A tryptophan on one strand is the most distinctive residue of this site on a divalent cation transporter from Roseobacteraceae. Around it lie other aromatic rings, a proline-containing loop and many acidic side chains. The binder is an 84-residue minibinder that faces the site with two helices and a loop.

Target sequence: MPYAAFTTLHDAQLARDLARTVVKERLAACVQIGQVTSVFRWDGAVQEEPEFRLLFKTSAEALPNLKARALSDHPYDEPAFWAVEMDTGSDSFFDWIHTETKG

Starting binder sequence: GPPLSPDEAEIEARRAELKRLKVLAKAYPGYFKLLLERTEAKHGPDSPEGKEAQVIYFRLARGQITTRAEFDAALARAEELAAQ

Here is the predicted structure of the unmutated complex.
């Protein structure tokens, strides 16, 4: 069962570090890193800042260890990590995710 | 096991620095808050000095200061603002 998982952080190098680590350790088949603008309330005020969003393409089997690694390596005091199941996808893509996340 | 590649060694070095910095940063939030409050009392929260101090405090409290060099610079600047 494949999953799309997400986290965000502010630093390009730390985003690359996490992405490389999780692919090398077979916790994700792929990580896409995109630039986003985040708008959110913090300490009573609305913040607007650039961030990097990581999209992890992983399996249900790897997901618990992926979450643990992403949170352990995250710079933020209260990082966000969340995931959704992929309802559908091409067969070869799903097969590839499972192959690359077998530990 | 086999030694880390140069890229892996750099990643592990940054990871180790971040862990040490998180311990350091957790010791300082009260002090950075005090520096912010002093700056705002002296210059006003809407002054350029007040706004800069607010950004410094935000980045520290959220965990966006991720190297020792950034931490030392943030602390020095926050102290300078509070002393002006």
């Amino acid at each position: 069962m494949p999953y799309a998982a997400f986290t965000t952080l502010h630093d390009a190098q730390l985003a690359r570090d996490l992405a490389r680590t999780v692919v090398k350790e077979r916790l994700a088949a792929c990580v896409q890193i995109g630039q986003v603008t985040s708008v959110f309330r913090w300490d009573g005020a609305v913040q607007e800042e650039p961030e990097f969003r990581l999209l992890f393409k992983t399996s249900a089997e790897a997901l618990p260890n992926l979450k643990a690694r992403a949170l352990s390596d995250h710079p933020y005091d209260e990082p966000a990590f969340w995931a959704v199941e992929m309802d559908t996808g091409s067969d070869s893509f799903f097969d590839w995710i499972h192959t690359e996340t077998k530990g | 096991g086999p030694p880390l590649s140069p890229d892996e060694a750099e990643i592990e070095a940054r990871r180790a620095e971040l862990k040490r910095l998180k311990v350091l940063a957790k010791a300082y939030p009260g002090y950075f808050k005090l520096l912010l409050e002093r700056t705002e009392a002296k210059h006003g929260p809407d002054s350029p000095e007040g706004k800069e101090a607010q950004v410094i405090y935000f980045r520290l409290a959220r965990g966006q200061i991720t190297t020792r060099a950034e931490f030392d610079a943030a602390l020095a600047r926050a102290e300078e603002l509070a002393a002006q």

All structures and binding outcomes here are computed, and none is measured. Each design makes two swaps in the template, the best binder so far, and is compared with it.

## Design 1: positions 8 and 11

Glutamate 8 to aspartate and isoleucine 11 to tryptophan, both in the first helix, are flagged for a predicted loss of affinity. The shorter Asp8 keeps the salt bridge to target Lys24 but no longer packs against it. Trp11 still touches target Asp17 and adds packing and a hydrogen bond to target Thr21, while binder Arg15 loses its own bond to that threonine. The indole may simply displace an existing partner. The starting binder remains the template.

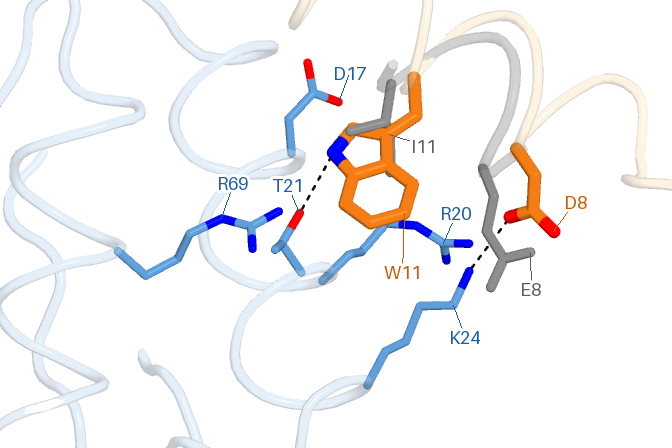
Isoleucine 11 to tryptophan and glutamate 8 to aspartate near target Asp17, Thr21 and Lys24, with old side chains gray, new ones orange and target residues blue. In every panel, a dashed line is a polar contact in that particular model; a bond that most other predictions lack is treated as absent in the text.

## Design 2: positions 55 and 64

Valine 55 to arginine and glutamine 64 to methionine are predicted to make the binder hold the target better. In the second helix, Arg55 reaches target Glu49 from a position that had no steady contact, and binder Arg62 gives up its salt bridge to that glutamate. In the loop, Met64 loses the glutamine's hydrogen bonds to target Glu49 and Tyr76, but retains the backbone bond to target His10 and the packing on His10 and Tyr76. A flexible, nonpolar chain plausibly suits those rings, though either swap could account for the gain. Both are carried forward.

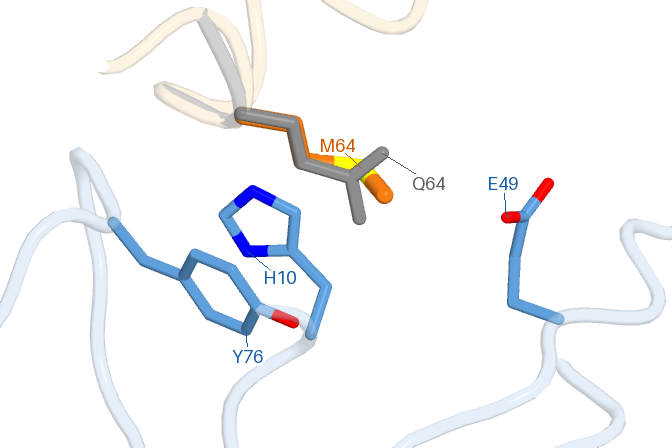
Glutamine 64 to methionine beside target His10, Glu49 and Tyr76.

## Design 3: positions 14 and 22

The modeled complex suggests that arginine 14 to lysine with lysine 22 to leucine greatly loosens binding. In the template's first helix, Arg14 lies against target Gln13 and pairs with Asp17, while Lys22 rests on target Pro75 and hydrogen-bonds to the backbone of His74. The variant cannot be placed reliably, so its contacts are unknown. Lysine lacks arginine's broad guanidinium group and leucine has no side-chain donor, so both polar links may suffer. Neither swap is kept.

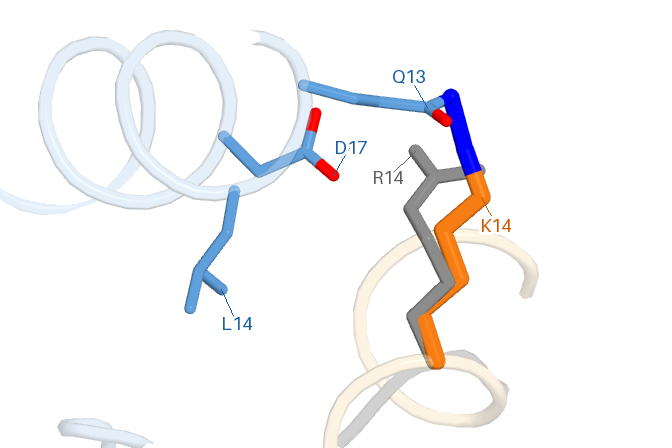
Arginine 14 to lysine, shown with target Gln13, Leu14 and Asp17.

## Design 4: positions 57 and 64

With tyrosine 57 to tryptophan and methionine 64 to isoleucine in place, the binder is predicted to fall far short of the template. Trp57 packs on target Trp42, as the tyrosine does. Ile64 keeps its hold on target His10 but loses Tyr76, perhaps because the branched chain has less reach. Binder Lys22 gains a hydrogen bond to the backbone of target Pro75, which evidently does not compensate. The template stands.

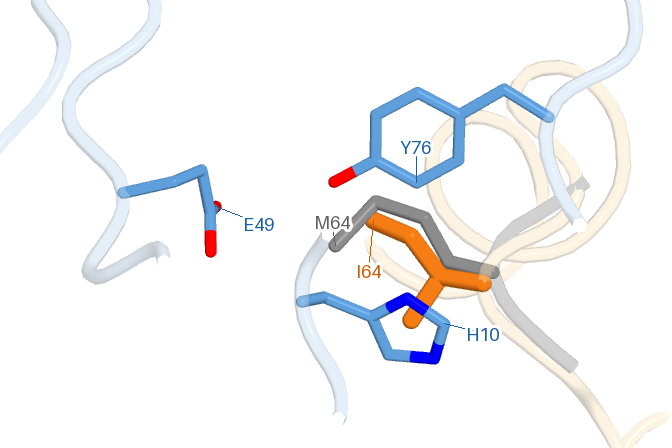
Methionine 64 to isoleucine, with target His10, Glu49 and Tyr76.

## Design 5: positions 14 and 15

For the binder carrying arginine 14 to serine and arginine 15 to methionine, computed association is strongly disfavored relative to the template. Arg14 normally forms a salt bridge with target Asp17. Arg15 forms one with target Asp73 and hydrogen-bonds to Thr21, despite the like charge of target Arg69 nearby. No dependable pose emerges for the variant, but removing neighboring positive charges opposite these aspartates is a likely cause. Both arginines stay.

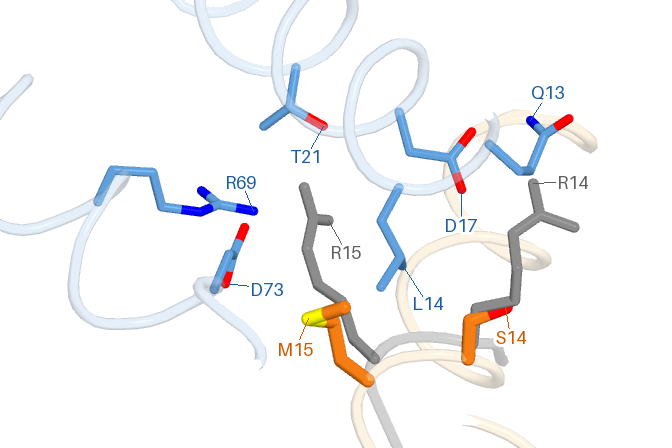
Arginine 15 to methionine and arginine 14 to serine, opposite target Gln13, Asp17, Thr21 and Asp73.

## Design 6: positions 64 and 66

Methionine 64 to tyrosine and threonine 66 to asparagine draw a flag for a large predicted drop in affinity. Tyr64 packs on target His10, Glu49 and Tyr76 and hydrogen-bonds to Glu51 and Tyr76, but the backbone bond to His10 disappears. Asn66 leaves target Leu14, the threonine's packing partner, to bond with His10 and Asp11, while binder Leu18 picks up Leu14. The added polar contacts may not repay the cost of shedding water and shifting the loop. The design is set aside.

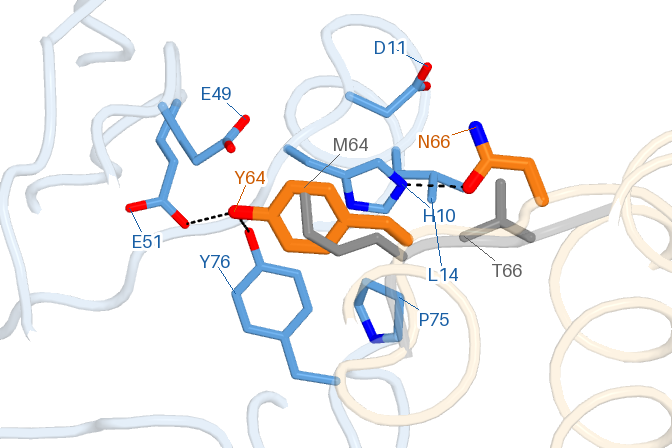
Methionine 64 to tyrosine and threonine 66 to asparagine among target His10, Asp11, Leu14, Glu51 and Tyr76.

## Design 7: positions 18 and 21

Leucine 18 to valine and leucine 21 to methionine, in the first helix, yield a binder expected to bind better. Leu18 packs only on target Pro75, whereas Val18 also meets target Leu14. The compact side chain may sit more comfortably between these nonpolar partners. Position 21 has no steady target contact before or after, although an indirect contribution cannot be excluded. This design becomes the template.

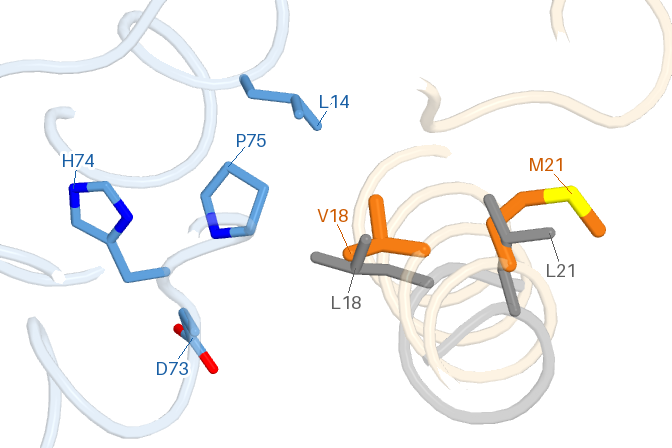
Leucine 18 to valine and leucine 21 to methionine, with target Leu14, His74 and Pro75.

## Design 8: positions 18 and 58

Modeling suggests that valine 18 to leucine with phenylalanine 58 to leucine weakens binding sharply. The reversion at 18 forfeits target Leu14. In the second helix, Phe58 lies against target Phe40, Trp42, Gln47 and Glu49; Leu58 keeps all but Glu49, with which binder Arg59 now forms a salt bridge. Leucine preserves hydrophobicity but lacks the flat ring that probably suits this aromatic patch. The template is unchanged.

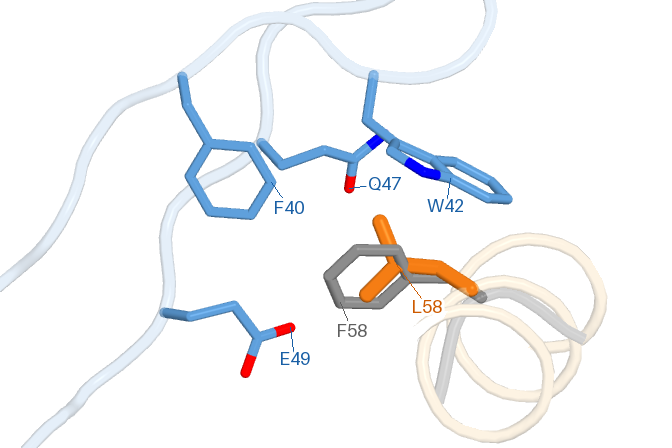
Phenylalanine 58 to leucine against target Phe40, Trp42, Gln47 and Glu49.

## Design 9: positions 25 and 34

With alanine 25 to arginine and leucine 34 to arginine, the binder appears in the prediction to roughly match the template. Neither original residue steadily touches the target, nor does Arg34. Arg25 adds a salt bridge to target Asp77 and a hydrogen bond to the backbone of Pro75. Such links may gain little when water competes for them and a long side chain must be immobilized. The swaps are not adopted.

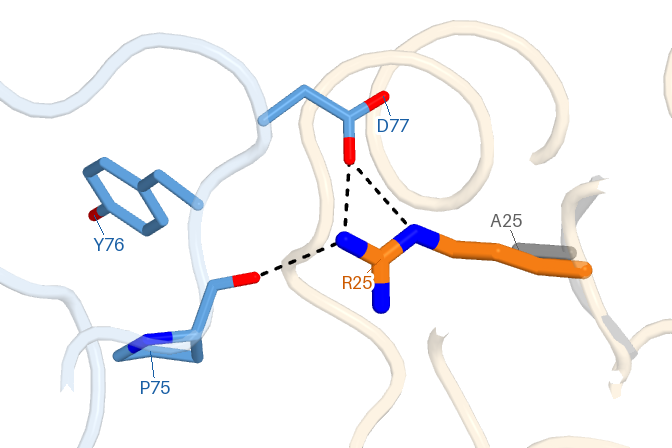
Alanine 25 to arginine beside target Pro75, Tyr76 and Asp77.

## Design 10: positions 18 and 64

With valine 18 to isoleucine and methionine 64 to proline, predicted association is much less favorable than for the template. Ile18 preserves packing on target Leu14 and Pro75, and binder Arg14 now touches that leucine too. Pro64 retains the contacts with target His10 but, like isoleucine, misses Tyr76. That gap and proline's constraint on the loop make position 64 the likelier cause. Val18 and Met64 remain.

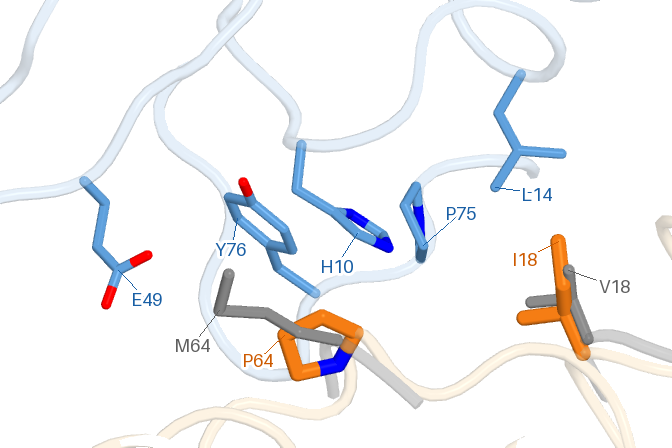
Methionine 64 to proline and valine 18 to isoleucine, with target His10, Leu14, Pro75 and Tyr76.

## Design 11: positions 11 and 58

Isoleucine 11 to leucine and phenylalanine 58 to isoleucine are flagged for a steep loss of modeled affinity. Leu11 still packs on target Asp17, but Ile58 loses target Phe40 and Glu49, keeping Trp42 and Gln47. Binder Tyr57, Arg62 and Arg15 stop packing on target Trp42, Tyr76 and Asp73, respectively. In exchange, binder Arg62 touches Trp42, and binder Arg59 and Met64 engage Glu49. This rearrangement suggests that the phenyl ring helps seat its neighbors. Neither swap advances.

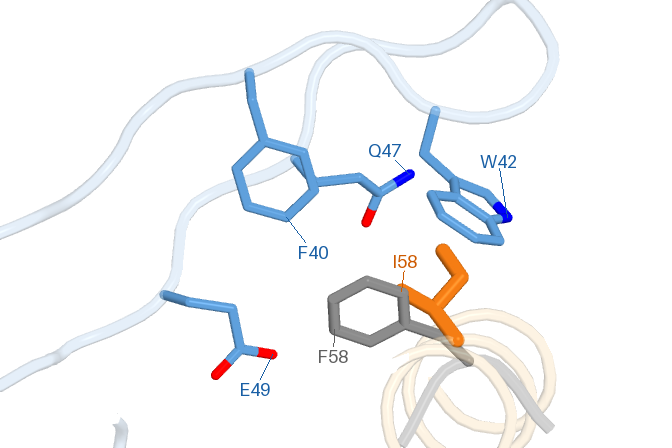
Phenylalanine 58 to isoleucine, facing target Phe40, Trp42, Gln47 and Glu49.

## Design 12: positions 8 and 14

Glutamate 8 to aspartate and arginine 14 to lysine are predicted to make the binder bind worse. Asp8 again pairs with target Lys24 without packing on it. Lys14 only grazes target Gln13 and Asp17, where arginine packs and forms a salt bridge. A new bridge from binder Glu12 to target Arg69 does not offset the change. Both swaps conserve charge, so length and shape probably matter here as well. The template is retained.

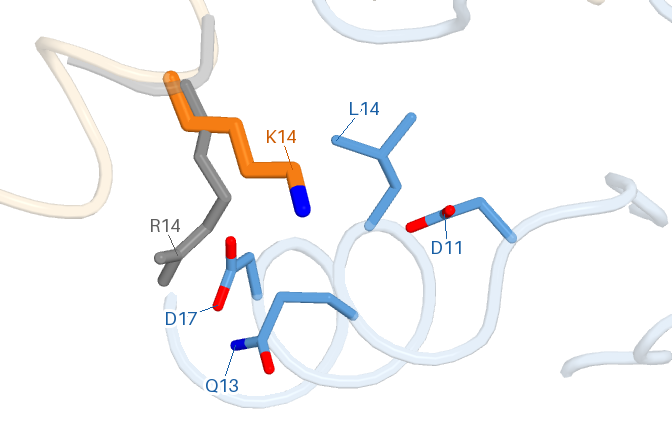
Arginine 14 to lysine near target Gln13 and Asp17.

## Design 13: positions 22 and 64

The modeled complex indicates that lysine 22 to leucine with methionine 64 to serine loosens binding considerably. Leu22 stays on target Pro75 but cannot donate the hydrogen bond to the His74 backbone. The small Ser64 keeps target His10 and loses Tyr76, and binder Arg62 comes away from target Phe40. Both swaps thin the contact with the target loop running from His74 to Tyr76, which may explain the decline. Both are dropped.

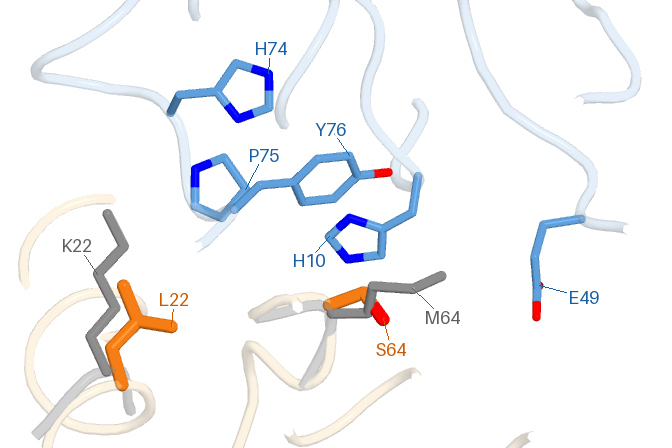
Methionine 64 to serine and lysine 22 to leucine, with target His10, His74, Pro75 and Tyr76.

## Design 14: positions 16 and 29

With alanine 16 to glutamine and proline 29 to lysine in place, the binder is predicted to outbind the template. Neither position, both in the first helix, steadily touches the target before or after, so contacts do not explain the gain. Replacing proline might steady the helix, but that is conjecture. Both swaps enter the template.

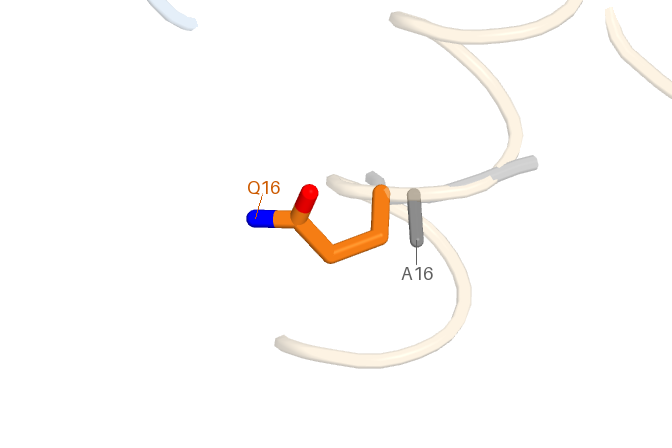
Alanine 16 to glutamine, with no target residue close enough to draw.

## Design 15: positions 9 and 34

For the binder carrying alanine 9 to aspartate and leucine 34 to glutamate, computed association is about on par with the template. Old and new side chains alike make no lasting target contact. Position 34 has now taken either charge with little apparent effect, consistent with its lying outside the interface. The template stays as it is.

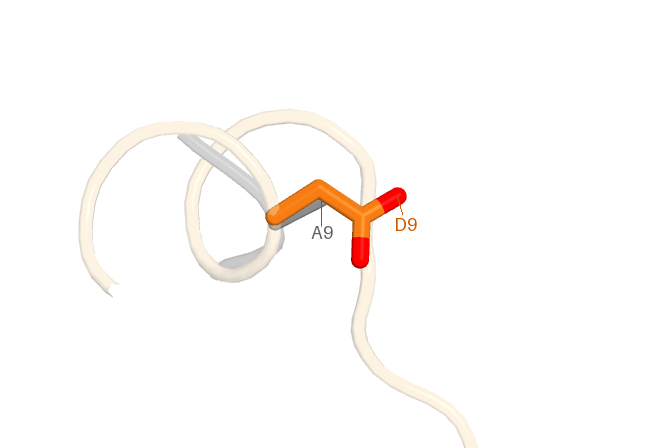
Alanine 9 to aspartate, with no target residue within drawing range.

## Design 16: positions 11 and 58

Isoleucine 11 to valine and phenylalanine 58 to isoleucine carry a flag for a large predicted affinity loss. Ile11 packs on target Asp17 and Arg20 in this template, and the shorter valine reaches only Asp17. Ile58 again loses target Phe40 and Glu49, binder Tyr57 leaves target Trp42, and binder Arg62 loses a hydrogen bond to target Tyr76. Binder Arg59 and Met64 gain target Glu49, and binder Arg14 gains target Leu14, without rescuing the design. The recurring pattern points to the missing ring, and the swaps are discarded.

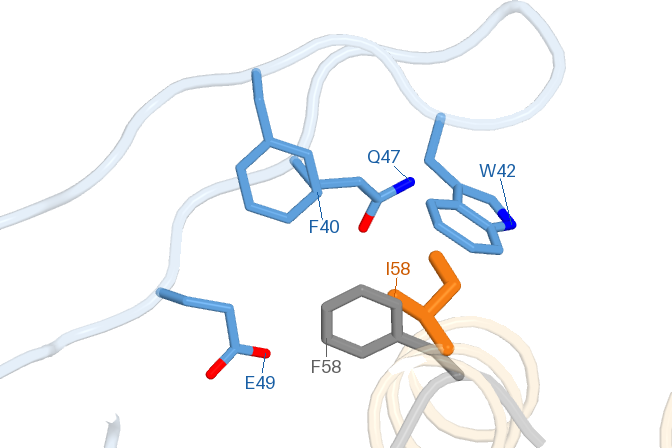
Phenylalanine 58 to isoleucine, shown with target Phe40, Trp42, Gln47 and Glu49.

## The best design and the target's preferences

Design 14 is the best overall, with a confidently modeled interface and predicted binding far better than the start. It carries Gln16, Val18, Met21, Lys29, Arg55 and Met64.

Final binder sequence: GPPLSPDEAEIEARRQEVKRMKVLAKAYKGYFKLLLERTEAKHGPDSPEGKEAQRIYFRLARGMITTRAEFDAALARAEELAAQ

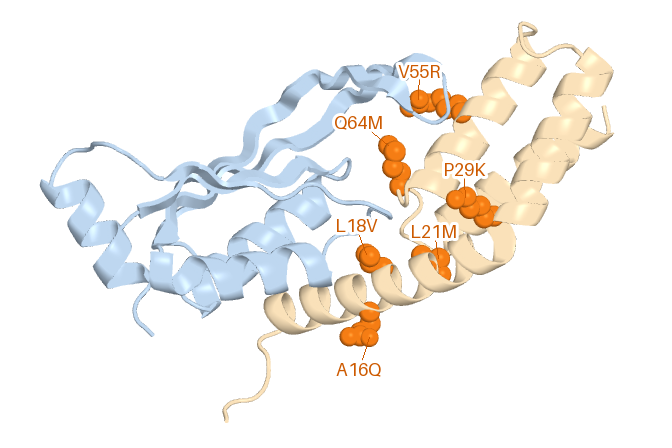
The final complex, with the target pale blue, the binder pale orange and side chains that differ from the start as orange spheres.

Because swaps come in pairs, preferences at single positions are inferences. The predictions favor an aromatic ring at binder position 58 against target Phe40 and Trp42, with binder Tyr57 and Ala61 also on the tryptophan. At binder position 64 they favor a long, flexible side chain such as methionine, spanning target His10 and Tyr76 while the backbone bond to His10 survives. Compact binder Val18 fits between target Leu14 and Pro75, with binder Thr66 also on Leu14 and Ile11 against target Asp17 and Arg20.

Around this packing, the favored binder matches the target's charges. Its Arg14, Arg15, Lys33, Arg55 and Arg62 pair with target Asp17, Asp73, Asp43, Glu49 and Glu51, respectively, and its Glu8 with target Lys24. Binder Lys22 and Arg62 also bond to the target backbone at His74 and Asp77.

The predictions argue against leucine or isoleucine at binder position 58, and against short, branched or ring-bearing replacements at 64. They also disfavor shortening binder Glu8 or replacing Arg14, Arg15 or Lys22. Extra hydrogen bonds and salt bridges bring no dependable predicted gain, especially when established contacts are lost in exchange.